# Substitutions in a minibinder against a Pedobacter DUF3822 protein

The starting design was a helical minibinder of 80 residues, modelled against a DUF3822 family protein from Pedobacter.

Target sequence: MNYYNLRQIRKPDRKLVITNTEGQELFSFIFTGEEEKILVSDIAGSEYSLVKNLQSEKTSFQLKKDDFVFCDILGSGIPMLAINSIIFDENNNKISVELNISAHISFWTKQPSINLFYNDTRLFKIKHTFFSGWELESVLAKDDKNFDNFLFTFISLFIISQRELYFRVLGDY

Starting design: GIEELERKLPSMSDEALLSAVLELAMEAFRNPDDDDLVKASLRVVDKAKSFVPDDKIFYKVDYLAWSLLYIAVENERRRQ

Binder helix 4 supplied most of the interface, lying across the target's strands and the loop around target F130. Helix 3 met the target helix bearing Y166 and L170, helix 2 touched target W108, and the loop before helix 4 hydrogen-bonded to target R10.

Every structure and outcome here was computed, and nothing was measured. Each mutant was compared with its parent, the best design up to that point. Residues belong to the binder unless marked as the target's.

## D46E and F58E

In helix 3, D46 hydrogen-bonded to target Y166 and Y173, while F58 in helix 4 lay against target R10. The mutant ranked lower. E58 formed a salt bridge with target R10, but E46 lost target Y173 and V52 lost its backbone bond to target R10, which may have outweighed the gain.

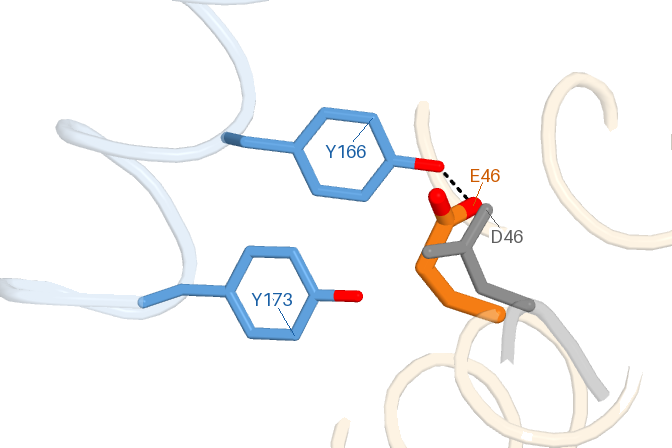
D46E beside target Y166 and Y173, with the old side chain gray, the new one orange and target residues blue. Each close-up shows one of several predicted models, with close polar atoms joined by dashes; the text goes by what most predictions agree on, which may be fewer bonds.

## L64Q

L64, in helix 4, only grazed target W108. Glutamine made a far poorer predicted binder that could not be placed reliably. So slight a contact hardly explains this, though the site may need a hydrophobic side chain.

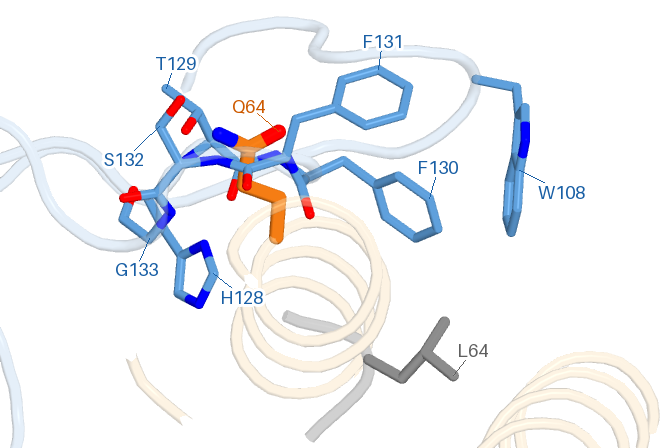
L64Q overlaid on the parent's pose, near target W108 and F130.

## F58V and Y59L

These helix 4 aromatics rested on target R10 and G133, respectively. The mutant ranked worse. V58 scarcely reached target R10, and L59 moved to target S132, suggesting that the smaller side chains covered this surface less well.

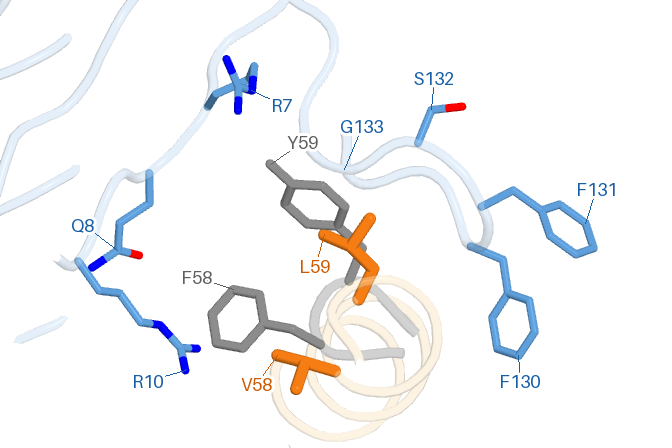
F58V and Y59L near target R10, S132 and G133.

## P53Y and F58E

Loop residue P53 bonded through its backbone to target R10, which F58 also touched. The pair ranked lower, and its placement was uncertain. F58E had now appeared in two poorer mutants, but never alone, so its share was unclear.

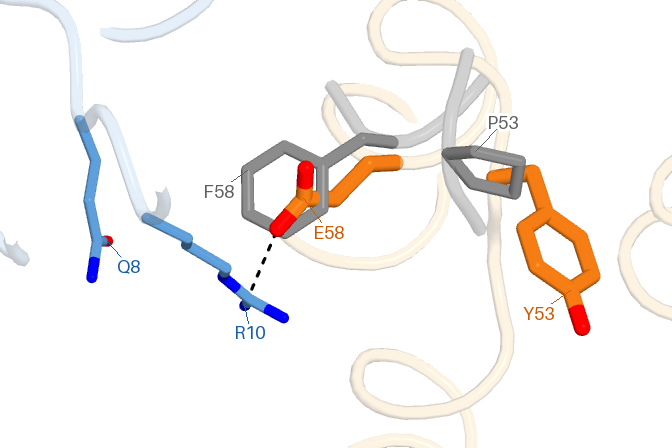
P53Y and F58E beside target Q8 and R10.

## K39L and Y59S

K39 in helix 3 lay on target V169 and L170, and Y59 on target G133. The ranking was essentially unchanged. Both new residues made only glancing contacts and L42 lost target Y166, but L64 gained target F130, perhaps in compensation.

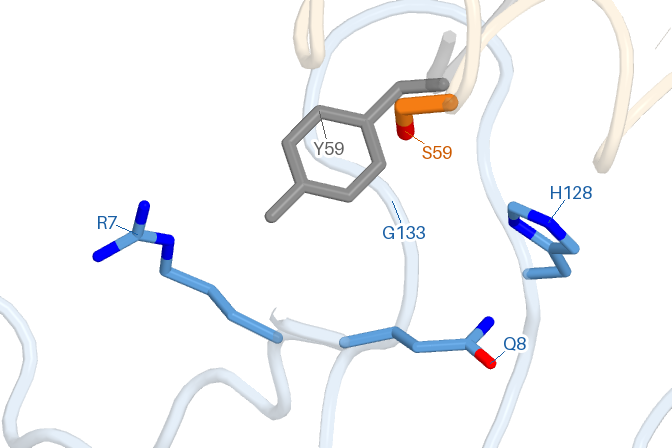
Y59S near target H128 and G133.

## D62L

From helix 4, D62 hydrogen-bonded to target H128 and W134. The leucine mutant ranked far lower and had no dependable pose. Leucine's side chain cannot accept hydrogen bonds, so a polar anchor was probably lost.

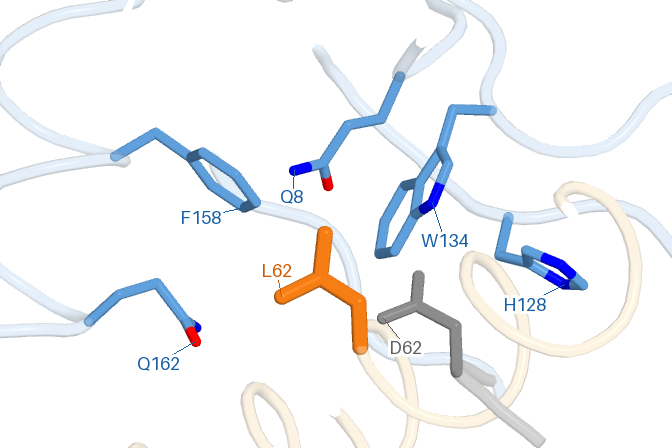
D62L beside target H128 and W134.

## F29V and Y63I

F29 in helix 2 touched target W108 and T109. Y63 in helix 4 nestled among target Q111, H128 and F130, with side-chain hydrogen bonds to target T109 and the backbone of target S106. This was a much poorer predicted binder, with no clear placement. Losing the extensively engaged Y63 was a plausible cause, though F29V may have contributed.

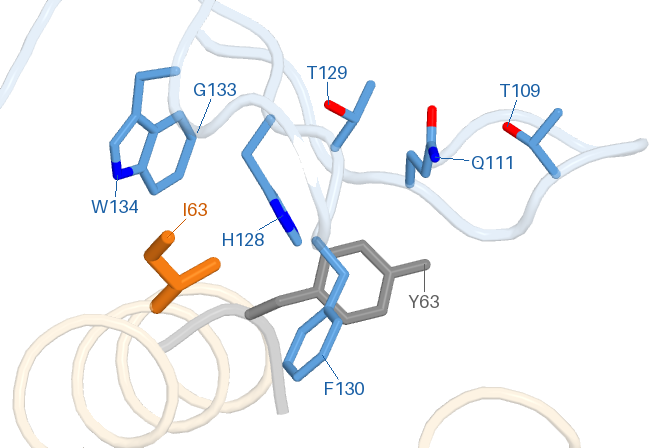
Y63I among target T109, Q111, H128 and F130.

## L64F and W66V

L64 had little target contact, whereas W66, also in helix 4, pressed against target P112, W134 and Q162. The mutant ranked higher and became the parent. F64 reached target F130, V66 retained target P112 and W134, and R43 gained a bond to the backbone of target L170. Added aromatic packing, relief of crowding, or both could explain the gain.

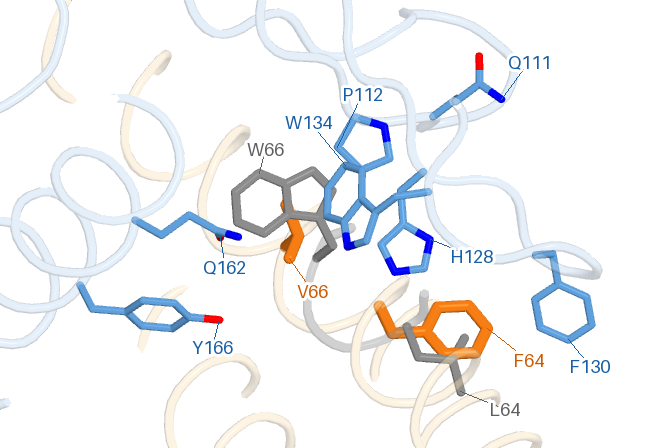
L64F and W66V near target P112, F130 and W134.

## Y63F and S67K

In the new parent, Y63 and its helix 4 neighbor S67 hydrogen-bonded to the target backbone at T109 and K110, respectively. The mutant ranked far worse. F63 still lay against target H128, T129 and F130, and K67 touched target K110, but both bonds were gone. Packing apparently could not replace them.

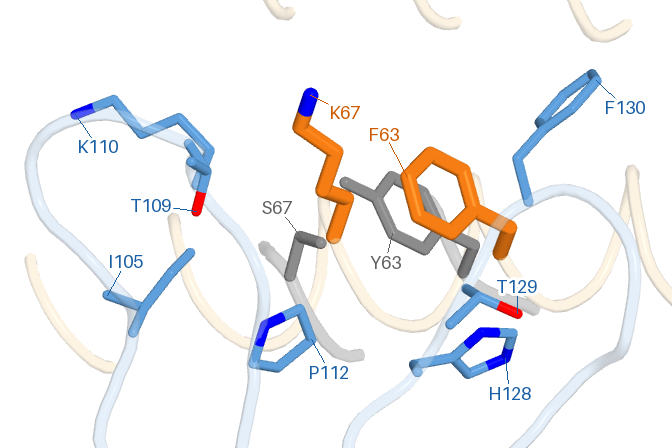
Y63F and S67K near target T109, K110 and H128.

## Y63M and A65L

Y63 filled a site lined by target Q111, P112 and H128 through F130, while A65 in helix 4 just brushed target Y166. The pair ranked much lower, without a trustworthy pose. Flexible methionine may have filled the ring's site poorly, or leucine may have been too bulky.

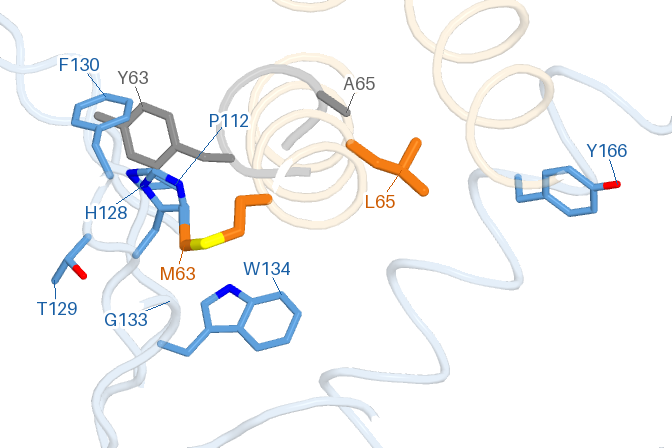
Y63M and A65L near target H128, F130 and Y166.

## Y63M and I71Q

The same replacement of Y63 accompanied a change at I71, which touched target I105 from helix 4. The result was a far poorer predicted binder of uncertain placement. Suspicion again fell on losing the ring, although glutamine also put a polar group at a hydrophobic contact.

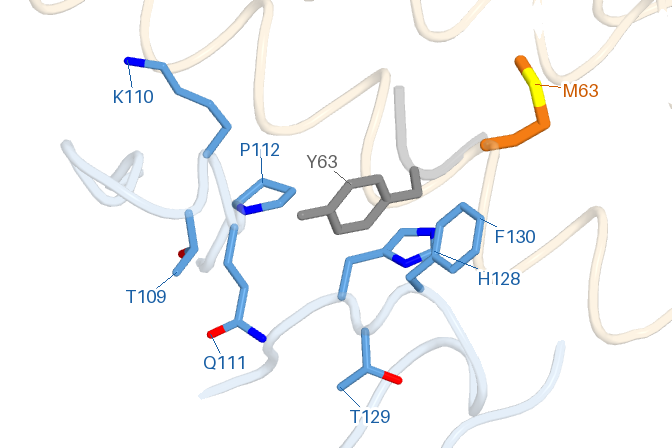
Y63M overlaid on the parent's pose, near target P112, H128 and F130.

## Y59N

Y59 rested on target G133 and, in this parent, hydrogen-bonded to the backbone of target Q8. With asparagine, the design ranked far lower and found no reliable pose. The shorter side chain presumably gave up those contacts with nothing to offset them.

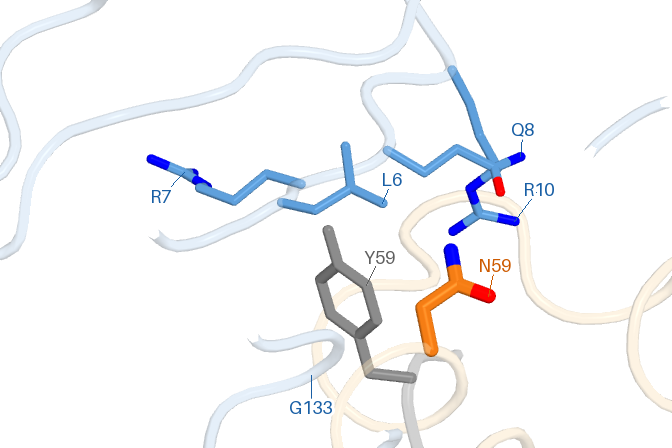
Y59N overlaid on the parent's pose, near target Q8 and G133.

## S67I

S67 was hydrogen-bonded to the backbone of target K110. Isoleucine ranked much worse. I67 met target P112, the binder shifted, and F29 lost target K110. A branched, nonpolar group probably could not fit where serine had approached the backbone.

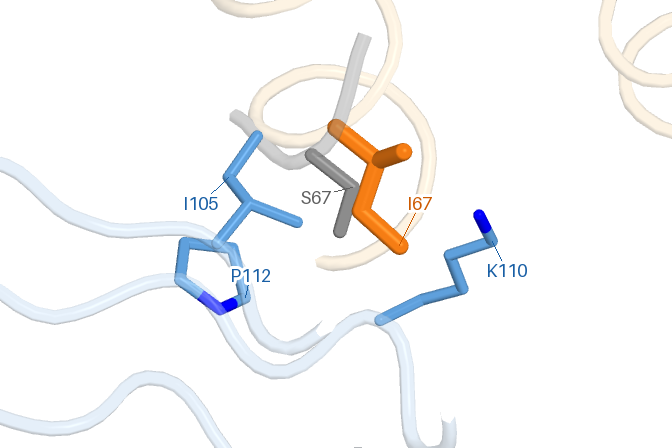
S67I beside target I105, K110 and P112.

## L42W and Y70Q

L42 in helix 3 touched target L170, and Y70 in helix 4 spanned target A103, I105, P112, S113 and L165. The mutant was a far poorer predicted binder, and its pose was unresolved. Glutamine may have left a largely hydrophobic patch uncovered, or tryptophan may have crowded the target helix.

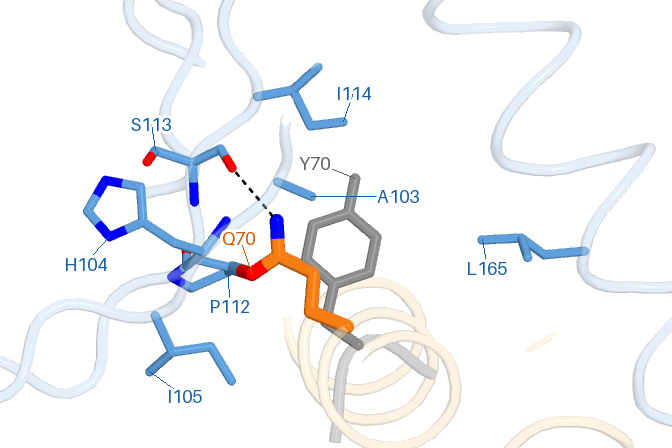
Y70Q among target A103, I105, P112 and L165.

## Y59N and K60M

Y59 contacted target Q8 and G133, and K60, next along helix 4, lay against target F130. This mutant ranked better and was carried forward. N59 hydrogen-bonded to the target backbone at F130 and G133, while M60 covered target F130 and F131.

Because Y59N alone had ranked far lower against the same parent, K60M made the difference. Methionine's hydrophobic packing may have held the target loop where asparagine could bond to it. K60M alone was not tried.

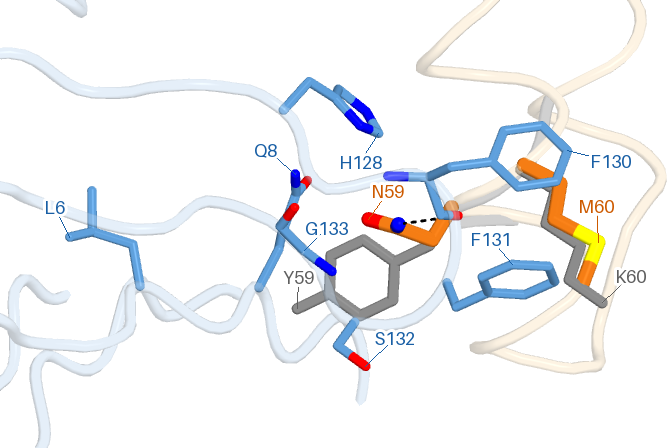
Y59N and K60M beside target F130, F131 and G133.

## D46H

By now D46 merely rested against target Y166, without its original hydrogen bonds. Histidine gave a better predicted binder, which became the parent. H46 contacted target Y166, L170 and Y173, although E76 lost its packing against target R168. A ring probably suited this aromatic and aliphatic patch better than a carboxylate did.

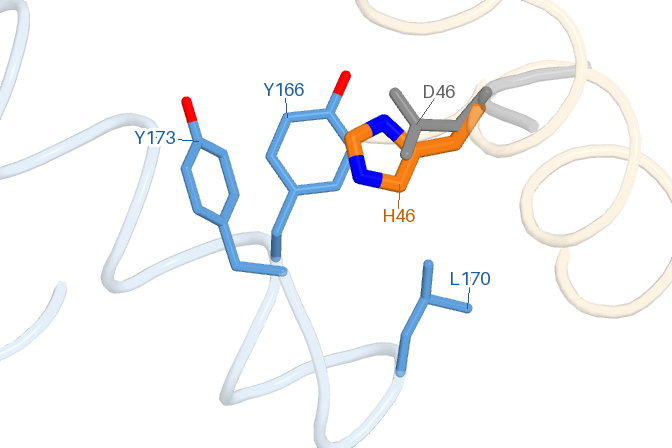
D46H beside target Y166, L170 and Y173.

## Y63F and S67E

Y63 still sat between target P112 and F130, and S67 still bonded to the backbone of target K110. The mutant ranked lower. E67 kept that bond, while F63 lost its contact with target P112 and its backbone bond to target H128. The retained bond may explain a milder drop than with Y63F and S67K, though the parents differed.

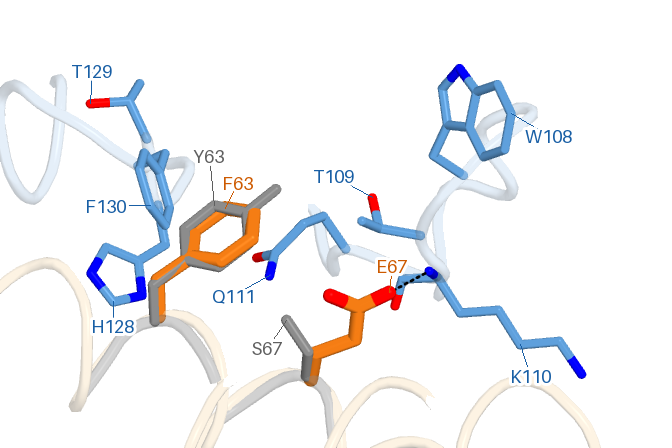
Y63F and S67E near target K110, Q111 and H128.

## D54S and D55E

Loop residue D54 skimmed target R10, with which D55 in helix 4 formed a salt bridge. The mutant ranked about level, and the parent was kept. S54 remained marginal and E55 paired with target R7 instead, apparently an even trade.

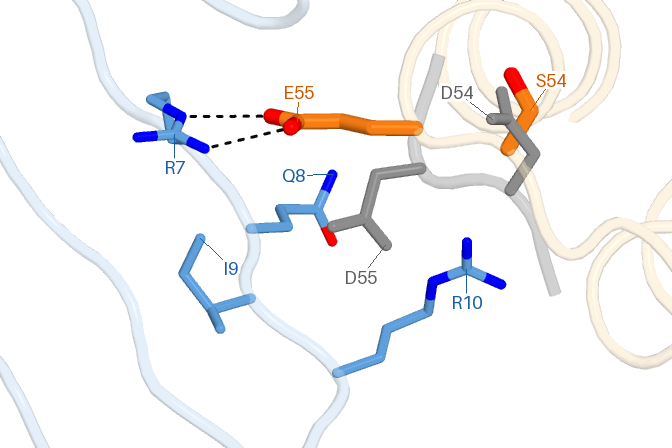
D54S and D55E near target R7 and R10.

## The final design

The best design carried D46H, Y59N, K60M, L64F and W66V. It ranked far higher than the start, and its interface was predicted with confidence.

Final sequence: GIEELERKLPSMSDEALLSAVLELAMEAFRNPDDDDLVKASLRVVHKAKSFVPDDKIFNMVDYFAVSLLYIAVENERRRQ

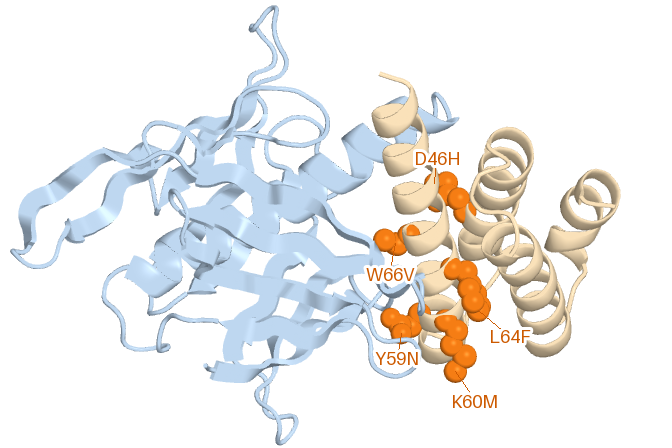
The final complex, with the target pale blue, the binder pale orange and side chains that differ from the start as orange spheres.

## What this target wants from a binder

The predictions favored an interface carried by helix 4, with a hydrogen-bond acceptor such as aspartate at 62, tyrosine at 63 and a small polar residue at 67. Y70 covered the hydrophobic patch around target I105 and P112, though neither tyrosine was ever changed alone.

Around target F130, they favored hydrophobic M60 and F64, the latter introduced together with the compact V66. On the flanks, they favored histidine at 46 against target Y166, L170 and Y173, and accepted either acidic residue at 55 beside a target arginine.

The predictions argued against leucine at 62, glutamine at 64, isoleucine at 67, and asparagine at 59 without M60. Every mutant that replaced F58, Y63 or Y70, or enlarged S67, also ranked lower than its parent.